A phenylalanine sat beside a glutamate on one loop of the target, and both chains of the starting antibody reached in to touch the pair. The target was a bacterial VOC domain-containing protein, and the binder was an antibody Fv made of heavy-chain (HC) and light-chain (LC) variable domains. Computation, with no measurement, supplied every structure here and every verdict on whether binding rose, fell or held steady.

Target sequence: MAKVIGLGGIFFKSDDPQRLAQWYKTYLQVPVENWGGAAFYLNNLMPMAATGYSVWTPMGRDTDYLHPSSKEFMFNLIVDDLNEALSQVAEGGAELLAETEDSEFGRFGWFIDPDGNKVELWQPSTQT

Starting antibody: VH: EVKLVESGGGLVQPGGSRKLSCAASGFIFRRYSMAWVRQAPGKGPEWVAFINFGNDEIYYADTVTGRFTISRENAKNTLYLEMSSLRSEDTAMYYCARILQLLFIPIALGYWGQGTSVTVSS VL: DVVMTQTPLSLPVSLGDQASISCRSSQSVLDSQGESYLHWYLQKPGQSPKLLIYKASNRFSGVPDRFSGSGSGTDFTLKISRVEAEDLGVYFCSQTLQYPWTFGGGTKLEIK

Structure prediction before any mutation:
């Protein structure tokens, strides 16, 4: 019986894909290429003691976790330094959410990007 | 830091009802799955109920199914356990617990409150 | 249901001794990724249980390195390399692979 073995990619709509991609390239150093998107290679995560996790989970329609975004999804992006990443997107005009979270598995923060998507940033903890 | 405070316990007659509350602070409540665990005097812990973040997944121990209801109010940072048709074997310290989780992967009962005592006796 | 069996039920020690507590599950607590969902707790008198070790061998935040966990699948061990007075109490193992989540009966660590 066939099975899914991992996440291969995420594809989403944007009001202006070229402008949005450039915004992420500028303020979060997303490695946007000439085809207009980015690929993330697992070996680039090794300096962050990469956890090796990608999580896929549906949420109930009435969840408040995506608020204040009205979009049906949220991205979780791994960063090397949460405070610097939040400062950079704020410089780019993003709406920072006031909440941050320190957990056993790292630090989390949130912002609203130029398209109104809620983005969760995750700085993973070092291995213990 | 993480703080969980249970309330609503006390003495109740068999067949009676009680509603327990757990006030949570020090973390983003809506992000975490929660549980109730009880411990009868001189016994080990017994898991009672689980409520998952995001999926509205709810599970109960067989010993309480149909009699207890777990719920949460994310706007109030509060977890609840409604107990009905109480029996003497429900006598225990009731603990609220926050799940240790990686993103949304539940791992363990990470943080426990101090508990509220429920005594079912004539 | 997954039944968790701990041995010994009581473990008298002198301070500074090594202590070893066993937990056996009636069925495997190994998930599809090879992780054992077996956890260890310490309950001191008059307190709620506190998580010590999660997924067999990972120390929870703030837990001293004299605590270590080992094992996989069905057989697990908690070791305390040098017992201190603050380590006394009742130790529980627990599994969270399958509902209902279940606990062992406990091991009382006490001064002999």
């Amino acid at each position: 019986m066939a099975k899914v073995i991992g996440l291969g990619g995420i594809f989403f709509k944007s009001d202006d894909p070229q402008r949005l991609a450039q915004w992420y390239k500028t303020y979060l150093q997303v490695p946007v290429e000439n085809w207009g998107g980015a690929a993330f290679y697992l070996n680039n995560l090794m300096p962050m003691a990469a956890t090796g996790y990608s999580v896929w989970t549906p949420m109930g329609r009435d969840t408040d976790y995506l608020h204040p975004s009205s979009k049906e999804f949220m991205f979780n992006l791994i960063v090397d330094d949460l405070n610097e990443a939040l400062s950079q997107v704020a410089e780019g005009g993003a709406e920072l959410l006031a909440e941050t979270e320190d957990s056993e598995f790292g630090r989390f923060g949130w912002f609203i990007d130029p398209d109104g998507n809620k983005v969760e940033l995750w700085q993973p903890s070092t291995q213990t | 830091e993480v703080k969980l405070v249970e309330s609503g316990g006390g003495l109740v007659q068999p067949g009676g009802s009680r509603k327990l509350s757990c006030a949570a602070s020090g973390f983003i409540f809506r992000r975490y799955s929660m549980a109730w665990v009880r411990q009868a005097p001189g016994k080990g812990p017994e898991w009672v109920a689980f409520i998952n973040f995001g999926n509205d997944e709810i599970y109960y121990a067989d010993t309480v199914t149909g009699r207890f209801t777990i719920s949460r109010e994310n706007a109030k940072n509060t977890l609840y356990l409604e107990m009905s048709s109480l029996r003497s074997e429900d006598t225990a310290m009731y603990y609220c617990a926050r799940i240790l989780q990686l993103l949304f992967i539940p791992i363990a009962l990470g943080y426990w409150g101090q508990g509220t005592s429920v005594t079912v006796s004539s | 249901d997954v039944v968790m069996t701990q041995t010994p039920l009581s473990l008298p020690v002198s301070l500074g001794d090594q202590a070893s507590i066993s937990c056996r599950s009636s069925q495997s607590v190994l998930d599809s990724q090879g992780e054992s969902y077996l956890h260890w707790y310490l309950q001191k008198p008059g307190q709620s249980p506190k998580l010590l070790i999660y997924k067999a061998s990972n120390r929870f935040s703030g837990v001293p390195d004299r605590f270590s966990g080992s094992g996989s699948g069905t057989d697990f061990t908690l070791k305390i390399s040098r017992v201190e007075a603050e380590d006394l109490g009742v130790y529980f193992c627990s599994q969270t692979l399958q509902y209902p989540w279940t606990f062992g009966g406990g091991t009382k660590l006490e001064i002999k």

Residues were numbered sequentially along each chain, with no antibody numbering scheme. Binder residues are marked HC or LC, and unmarked ones belong to the target. The loop pair was E104 and F105, and the site also offered hydrophobic residues (Y53, V55, M59, Y65, F108, W110, W122) and more acids (E99, E101, E120). Each candidate was built on the best design so far, the template, and compared with it.

The first candidate combined HC R31I in CDR-H1 with HC F104L in CDR-H3. The arginine had lain against Y65, F108 and W110, hydrogen bonding to Y65 and forming a salt bridge with E120, while the phenylalanine had touched M59 and Y65. The pair was predicted to strengthen binding and became the template. HC I31 kept Y65 and W110, and HC L104 kept Y65. Compact nonpolar side chains may have suited this aromatic patch better, since burying a charge can cost more than a salt bridge repays, but neither mutation was tested alone.

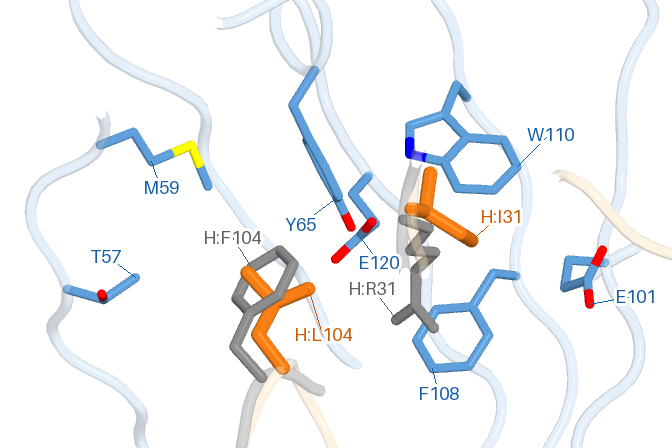
HC R31I and HC F104L near Y65, W110 and E120, with old side chains gray, new ones orange and target residues blue. Dashes in these pictures mark polar contacts in a single prediction; a bond that most other predictions lack is treated as absent in the text.

HC L102I and HC I107D both altered CDR-H3, where the leucine had contacted T51, Y53, F105 and W122 and the isoleucine had rested on F105. Binding was predicted to weaken. HC I102 reached only Y53 and F105, HC D107 made no lasting contact, and HC R98 and HC L100 let go of E104. A carboxylate was probably a poor replacement for a hydrophobic group beside F105 and its acidic neighbor.

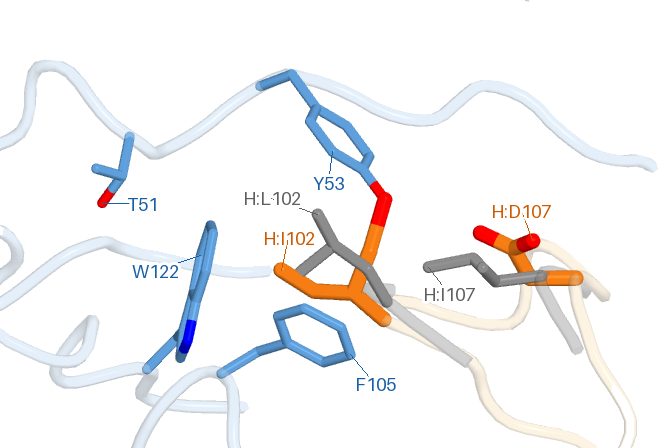
HC L102I and HC I107D with T51, Y53, F105 and W122.

LC Y54F changed a framework tyrosine lying against F105, and LC S61T a CDR-L2 serine that grazed E104. Predicted binding was essentially unchanged, so the template stayed. Both new residues made the same contacts as the old, suggesting that the tyrosine's hydroxyl contributed little.

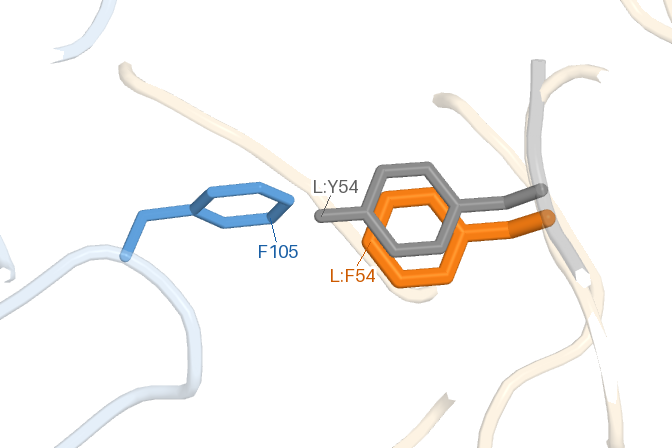
LC Y54F beside F105.

HC F27D replaced a CDR-H1 residue that only brushed E101, and LC Y54V replaced the ring next to F105. Together they were predicted to weaken binding sharply. No reliable model of the complex emerged, so contacts could not explain the loss. A phenylalanine at this HC position commonly supports CDR-H1 from within, and an aspartate may have unsettled the loop, though the short valine could also have mattered.

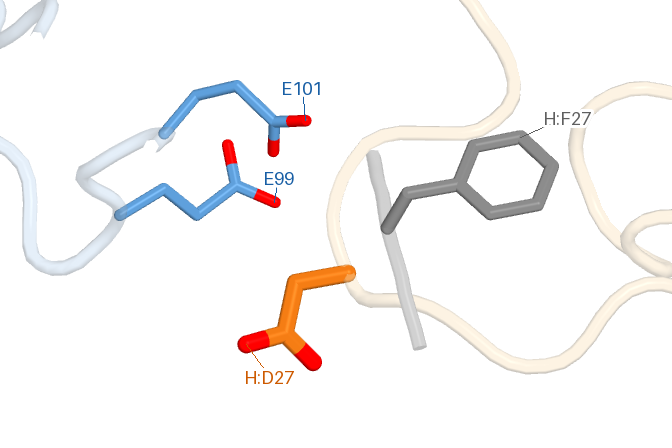
HC F27D laid onto the template's pose, with E99 and E101.

The next candidate carried HC R30N and HC Y111R. In CDR-H1 the arginine had touched D64 and formed a salt bridge with E99, and at the end of CDR-H3 the tyrosine had leaned on E104 and hydrogen bonded to it. The prediction was for much weaker binding, and the antibody could not be placed with confidence. Removing a positive charge from between acidic residues was one plausible cause, and crowding a new arginine near HC R98 was another.

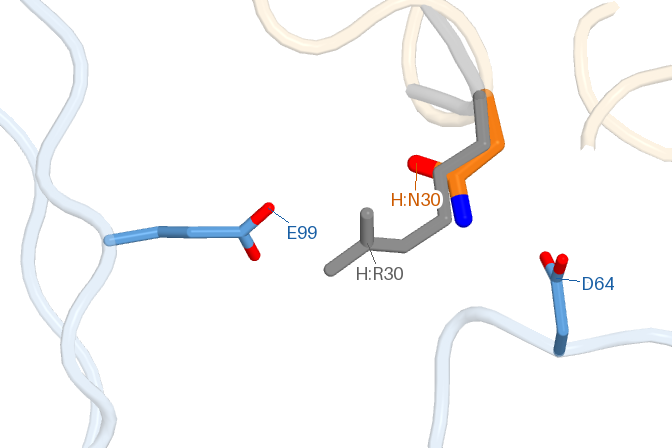
HC R30N superimposed on the template's pose, with D64 and E99.

HC L102M changed the leucine among T51, Y53, F105 and W122, while LC S61G removed the side chain at the edge of E104. These were predicted to preserve binding, and the template stood. The methionine kept its neighbors apart from W122, and the glycine made no steady contact. A flexible nonpolar chain apparently served here even without reaching the tryptophan.

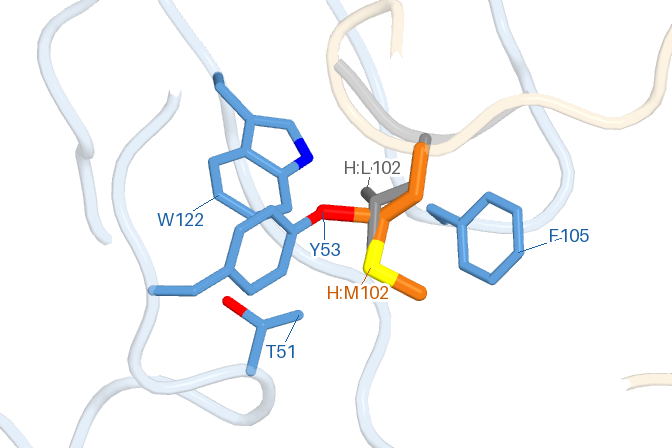
HC L102M among T51, Y53, F105 and W122.

LC Y54R came with LC S61T, again altering the tyrosine on F105 and the serine just within reach of E104. Predicted binding held level, and neither was adopted. The arginine lay against F105 and hydrogen bonded to the backbone of T128, the last residue of the target sequence, while the threonine still skimmed E104. Arginine's long stem and flat tip can plausibly stand in for a ring, and a bond to a probably mobile chain end may be worth little.

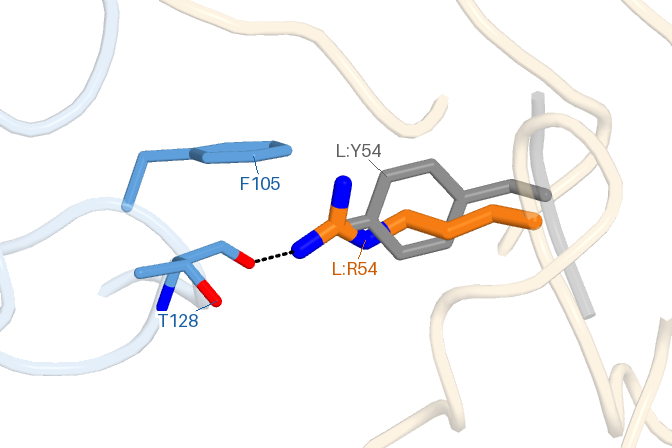
LC Y54R with F105 and T128.

HC I28L was paired with HC L103E. The CDR-H1 isoleucine had contacted E99, E101 and W110, with a backbone hydrogen bond to E101, and the CDR-H3 leucine had nestled against V55, F108 and W122. Binding was predicted to weaken greatly, and no trustworthy pose was found. The glutamate was the likelier cause, because it would have to shed water to enter a hydrophobic hollow near the like-charged E120.

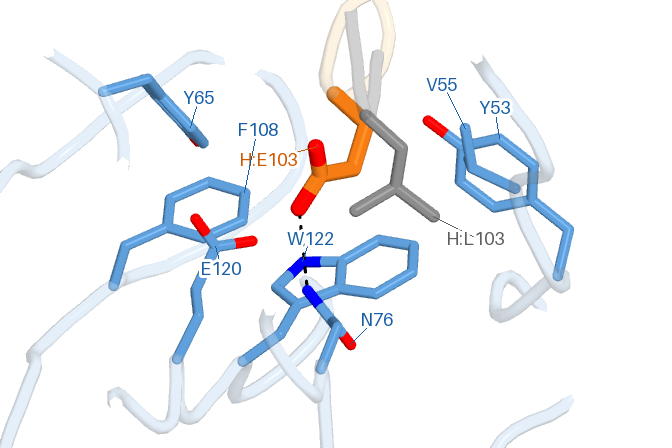
HC L103E with V55, F108, E120 and W122.

HC Q101R and HC L103Y replaced a CDR-H3 glutamine that hardly met F105 and the same leucine against V55, F108 and W122. This candidate was also predicted to weaken binding severely, leaving no dependable pose to inspect. Tyrosine may have been too bulky or its hydroxyl too polar for the hollow, although the arginine's share remained unknown.

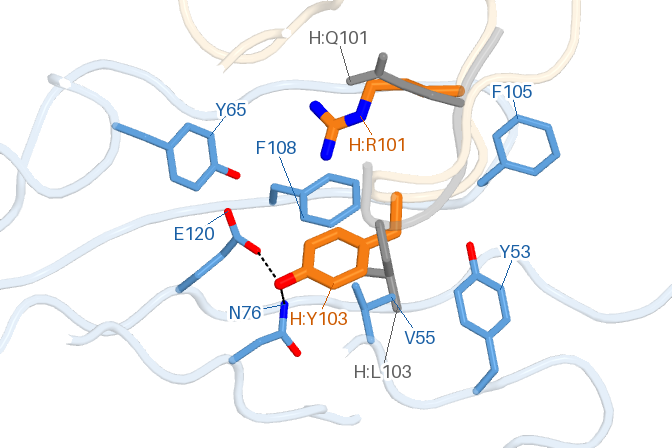
HC L103Y and HC Q101R with V55, F105 and F108.

HC I31N altered the isoleucine against Y65 and W110, and LC Y54W enlarged the ring on F105. The combination was predicted to weaken binding. The tryptophan still met F105, but the asparagine touched only Y65. A small polar residue probably covered the aromatic patch less well and left W110 out of reach, though a cost from the larger ring could not be excluded.

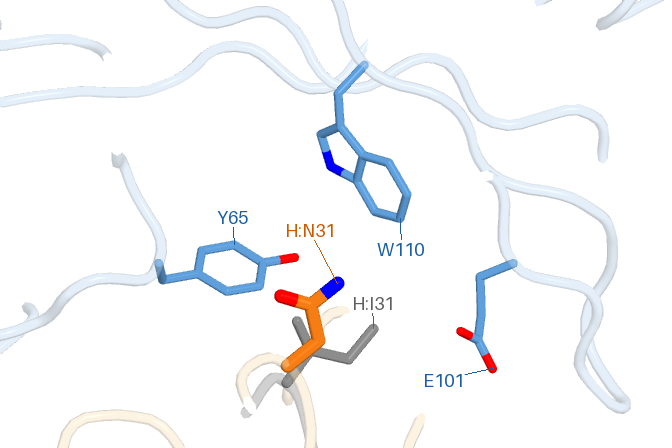
HC I31N with Y65, E101 and W110.

HC L102Q put an amide in place of the leucine touching T51, Y53, F105 and W122, and LC F60K replaced a CDR-L2 ring resting on E104. The computed effect on binding was negligible, and the template was retained. The glutamine lost W122 but kept the others and hydrogen bonded to Y53, while the lysine scarcely reached E104. LC S61 gained hydrogen bonds to E104 as HC R98 and HC Y111 lost their polar links to it, and HC L103 slipped off F108. The gains and losses may have roughly canceled.

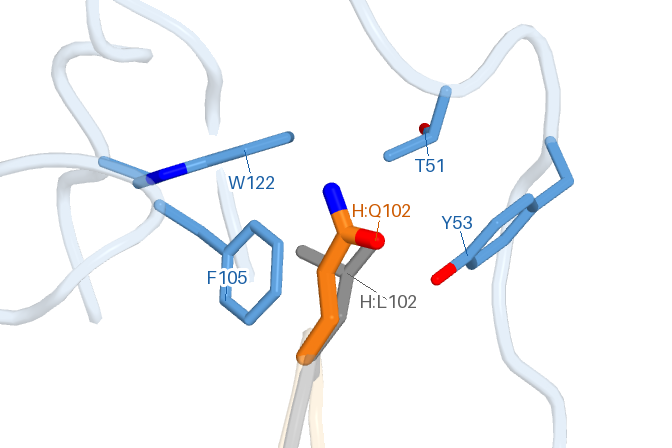
HC L102Q with T51, Y53, F105 and W122.

HC Y32N removed a CDR-H1 tyrosine that lay against E101 and hydrogen bonded to it, and HC Q101M changed the glutamine at the fringe of F105. Weaker binding was predicted. The asparagine hardly reached E101, and the methionine remained peripheral. E104 also traded HC R98 and HC Y111 for LC Y54 and LC S61. The most direct explanation was that asparagine was too short to hold E101 as the tyrosine had.

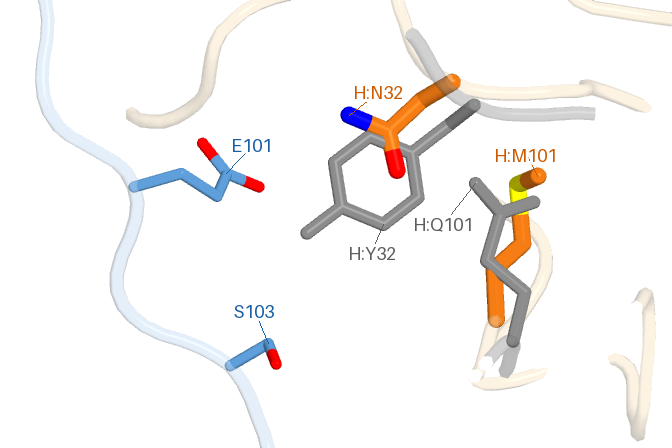
HC Y32N and HC Q101M with E101 and S103.

HC G54D added a side chain at a CDR-H2 position with no stable target contact, and HC I105V trimmed a CDR-H3 residue lying on Y53 and V55. They were predicted to strengthen binding, and both entered the template. The aspartate touched and hydrogen bonded to T63, while the valine kept the isoleucine's partners. HC F53 gained contact with Y65, and HC D56 lost a hydrogen bond to the G60 backbone. The new polar link to T63 was an appealing explanation, but a better fit by valine was also possible.

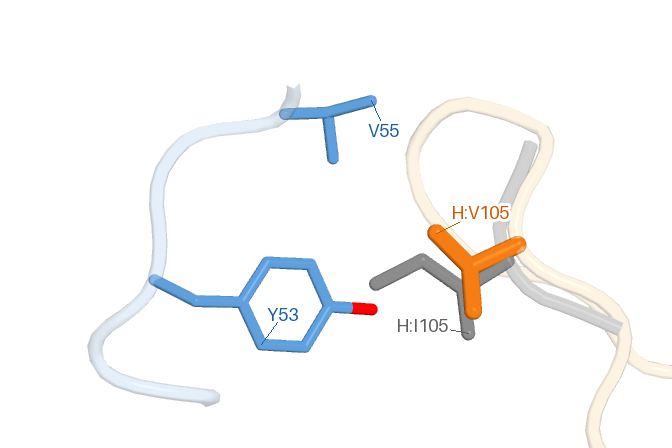
HC I105V against Y53 and V55.

HC I28V shortened the isoleucine on E99, E101 and W110, and HC R98H replaced a CDR-H3 arginine that now formed salt bridges with E101 and E104. This pair was predicted to weaken binding. The valine kept its backbone hydrogen bond but no longer reached W110, and the histidine had no steady partner. HC Y111 also left E104, which gained LC contacts, and HC L103 left F108. Less cover on W110 and a shorter, mostly neutral residue facing the acids could each have contributed.

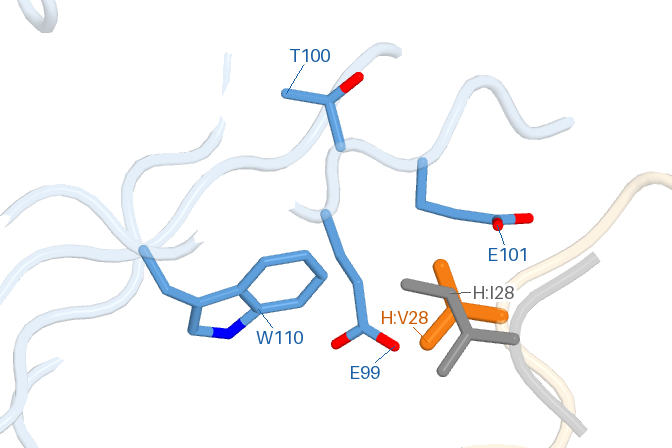
HC I28V with E99, E101 and W110.

HC F53L changed a CDR-H2 ring contacting M59 and Y65, and HC Y111T removed the tyrosine that touched and hydrogen bonded to E104. The candidate was predicted to strengthen binding and took over as the template. HC L53 kept Y65, HC L104 picked up M59, and the LC S61 backbone hydrogen bonded to E104. Yet the threonine made no steady contact, HC R98 lost E104 and HC L103 lost F108. The contacts did not clearly explain the gain, though smaller side chains may have let the loops settle more comfortably.

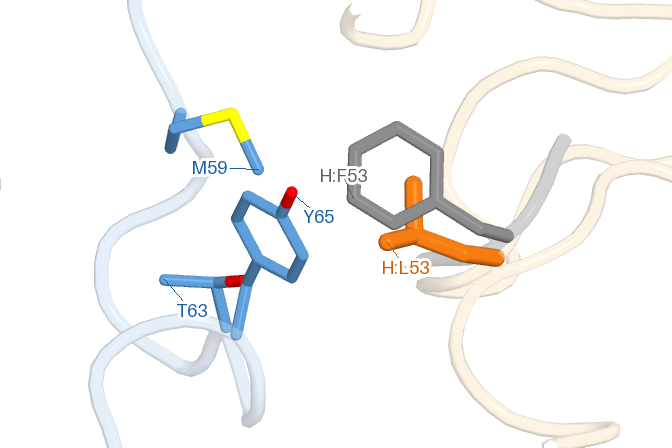
HC F53L with M59, T63 and Y65.

HC I28L, at the position against E99, E101 and W110, was combined with HC N55G, at a CDR-H2 position without a lasting contact. Binding was predicted to stay about the same, so neither was kept. The leucine reproduced the isoleucine's contacts, backbone hydrogen bond included, and the glycine stayed clear of the target. This tolerance pointed further toward HC L103E as the cause of the earlier large loss.

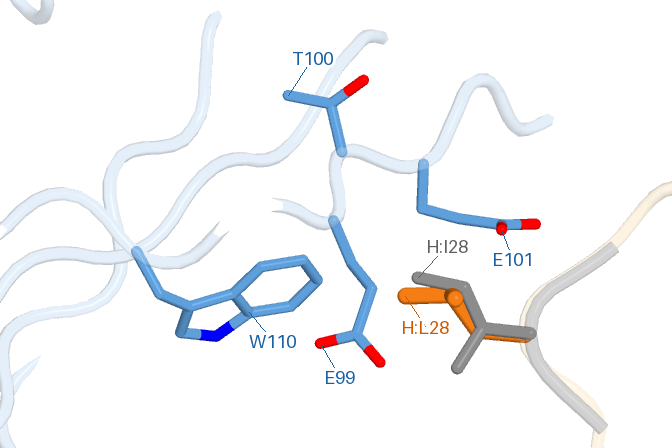
HC I28L with E99, E101 and W110.

HC D56G removed a CDR-H2 aspartate that brushed G60, and HC L104F restored the original ring in place of the leucine on M59 and Y65. Binding was predicted to weaken markedly. The phenylalanine touched the same residues, the glycine had no steady contact, and HC D54 gained a hydrogen bond to the G60 backbone, none of which accounted for so large a drop. The ring may have crowded Y65, consistent with the first candidate, or the glycine may have loosened CDR-H2.

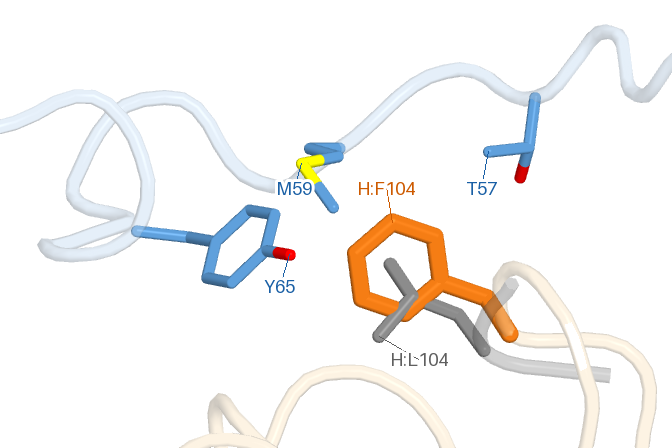
HC L104F with T57, M59 and Y65.

The best design overall was therefore the template carrying HC R31I, F53L, G54D, F104L, I105V and Y111T, with the LC unchanged. It had a confidently modelled interface and was predicted to bind far more strongly than the starting antibody.

Final design: VH: EVKLVESGGGLVQPGGSRKLSCAASGFIFRIYSMAWVRQAPGKGPEWVAFINLDNDEIYYADTVTGRFTISRENAKNTLYLEMSSLRSEDTAMYYCARILQLLLVPIALGTWGQGTSVTVSS VL: DVVMTQTPLSLPVSLGDQASISCRSSQSVLDSQGESYLHWYLQKPGQSPKLLIYKASNRFSGVPDRFSGSGSGTDFTLKISRVEAEDLGVYFCSQTLQYPWTFGGGTKLEIK

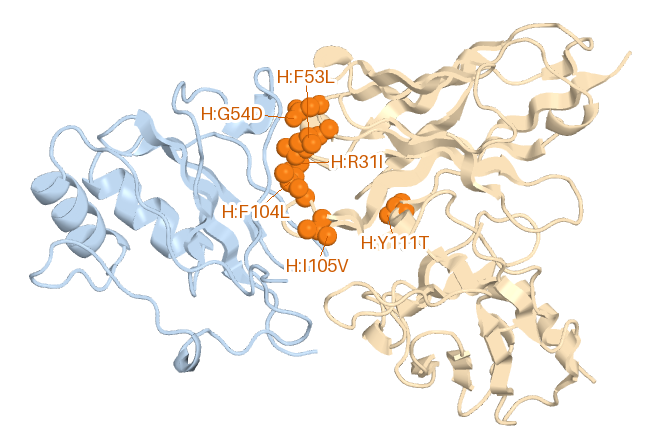
The whole final complex, with the target pale blue, the binder pale orange and side chains differing from the start as orange spheres.

The predictions favored a binder that met this target's aromatic surface with modestly sized aliphatic side chains. HC L103 and HC V105 covered Y53 and V55, with the leucine also reaching W122. HC I31, HC L53 and HC L104 gathered around Y65, and isoleucine or leucine at HC 28 reached W110. F105 was surrounded by HC L100, HC L102, HC I107 and LC Y54. There was some latitude there, with methionine or glutamine tolerated at HC 102 and phenylalanine or arginine at LC 54.

The favored polar contacts were HC R30 with E99, HC Y32 and HC R98 with E101, and HC D54 with T63, while E104 could change partners without a predicted penalty. Because mutations came in pairs, the warnings were inferences: the predictions argued against acids at HC 27, 103 or 107, against bulky rings at HC 103 or 104, against a small polar residue at HC 31, and against shortening the side chains that held E99 and E101.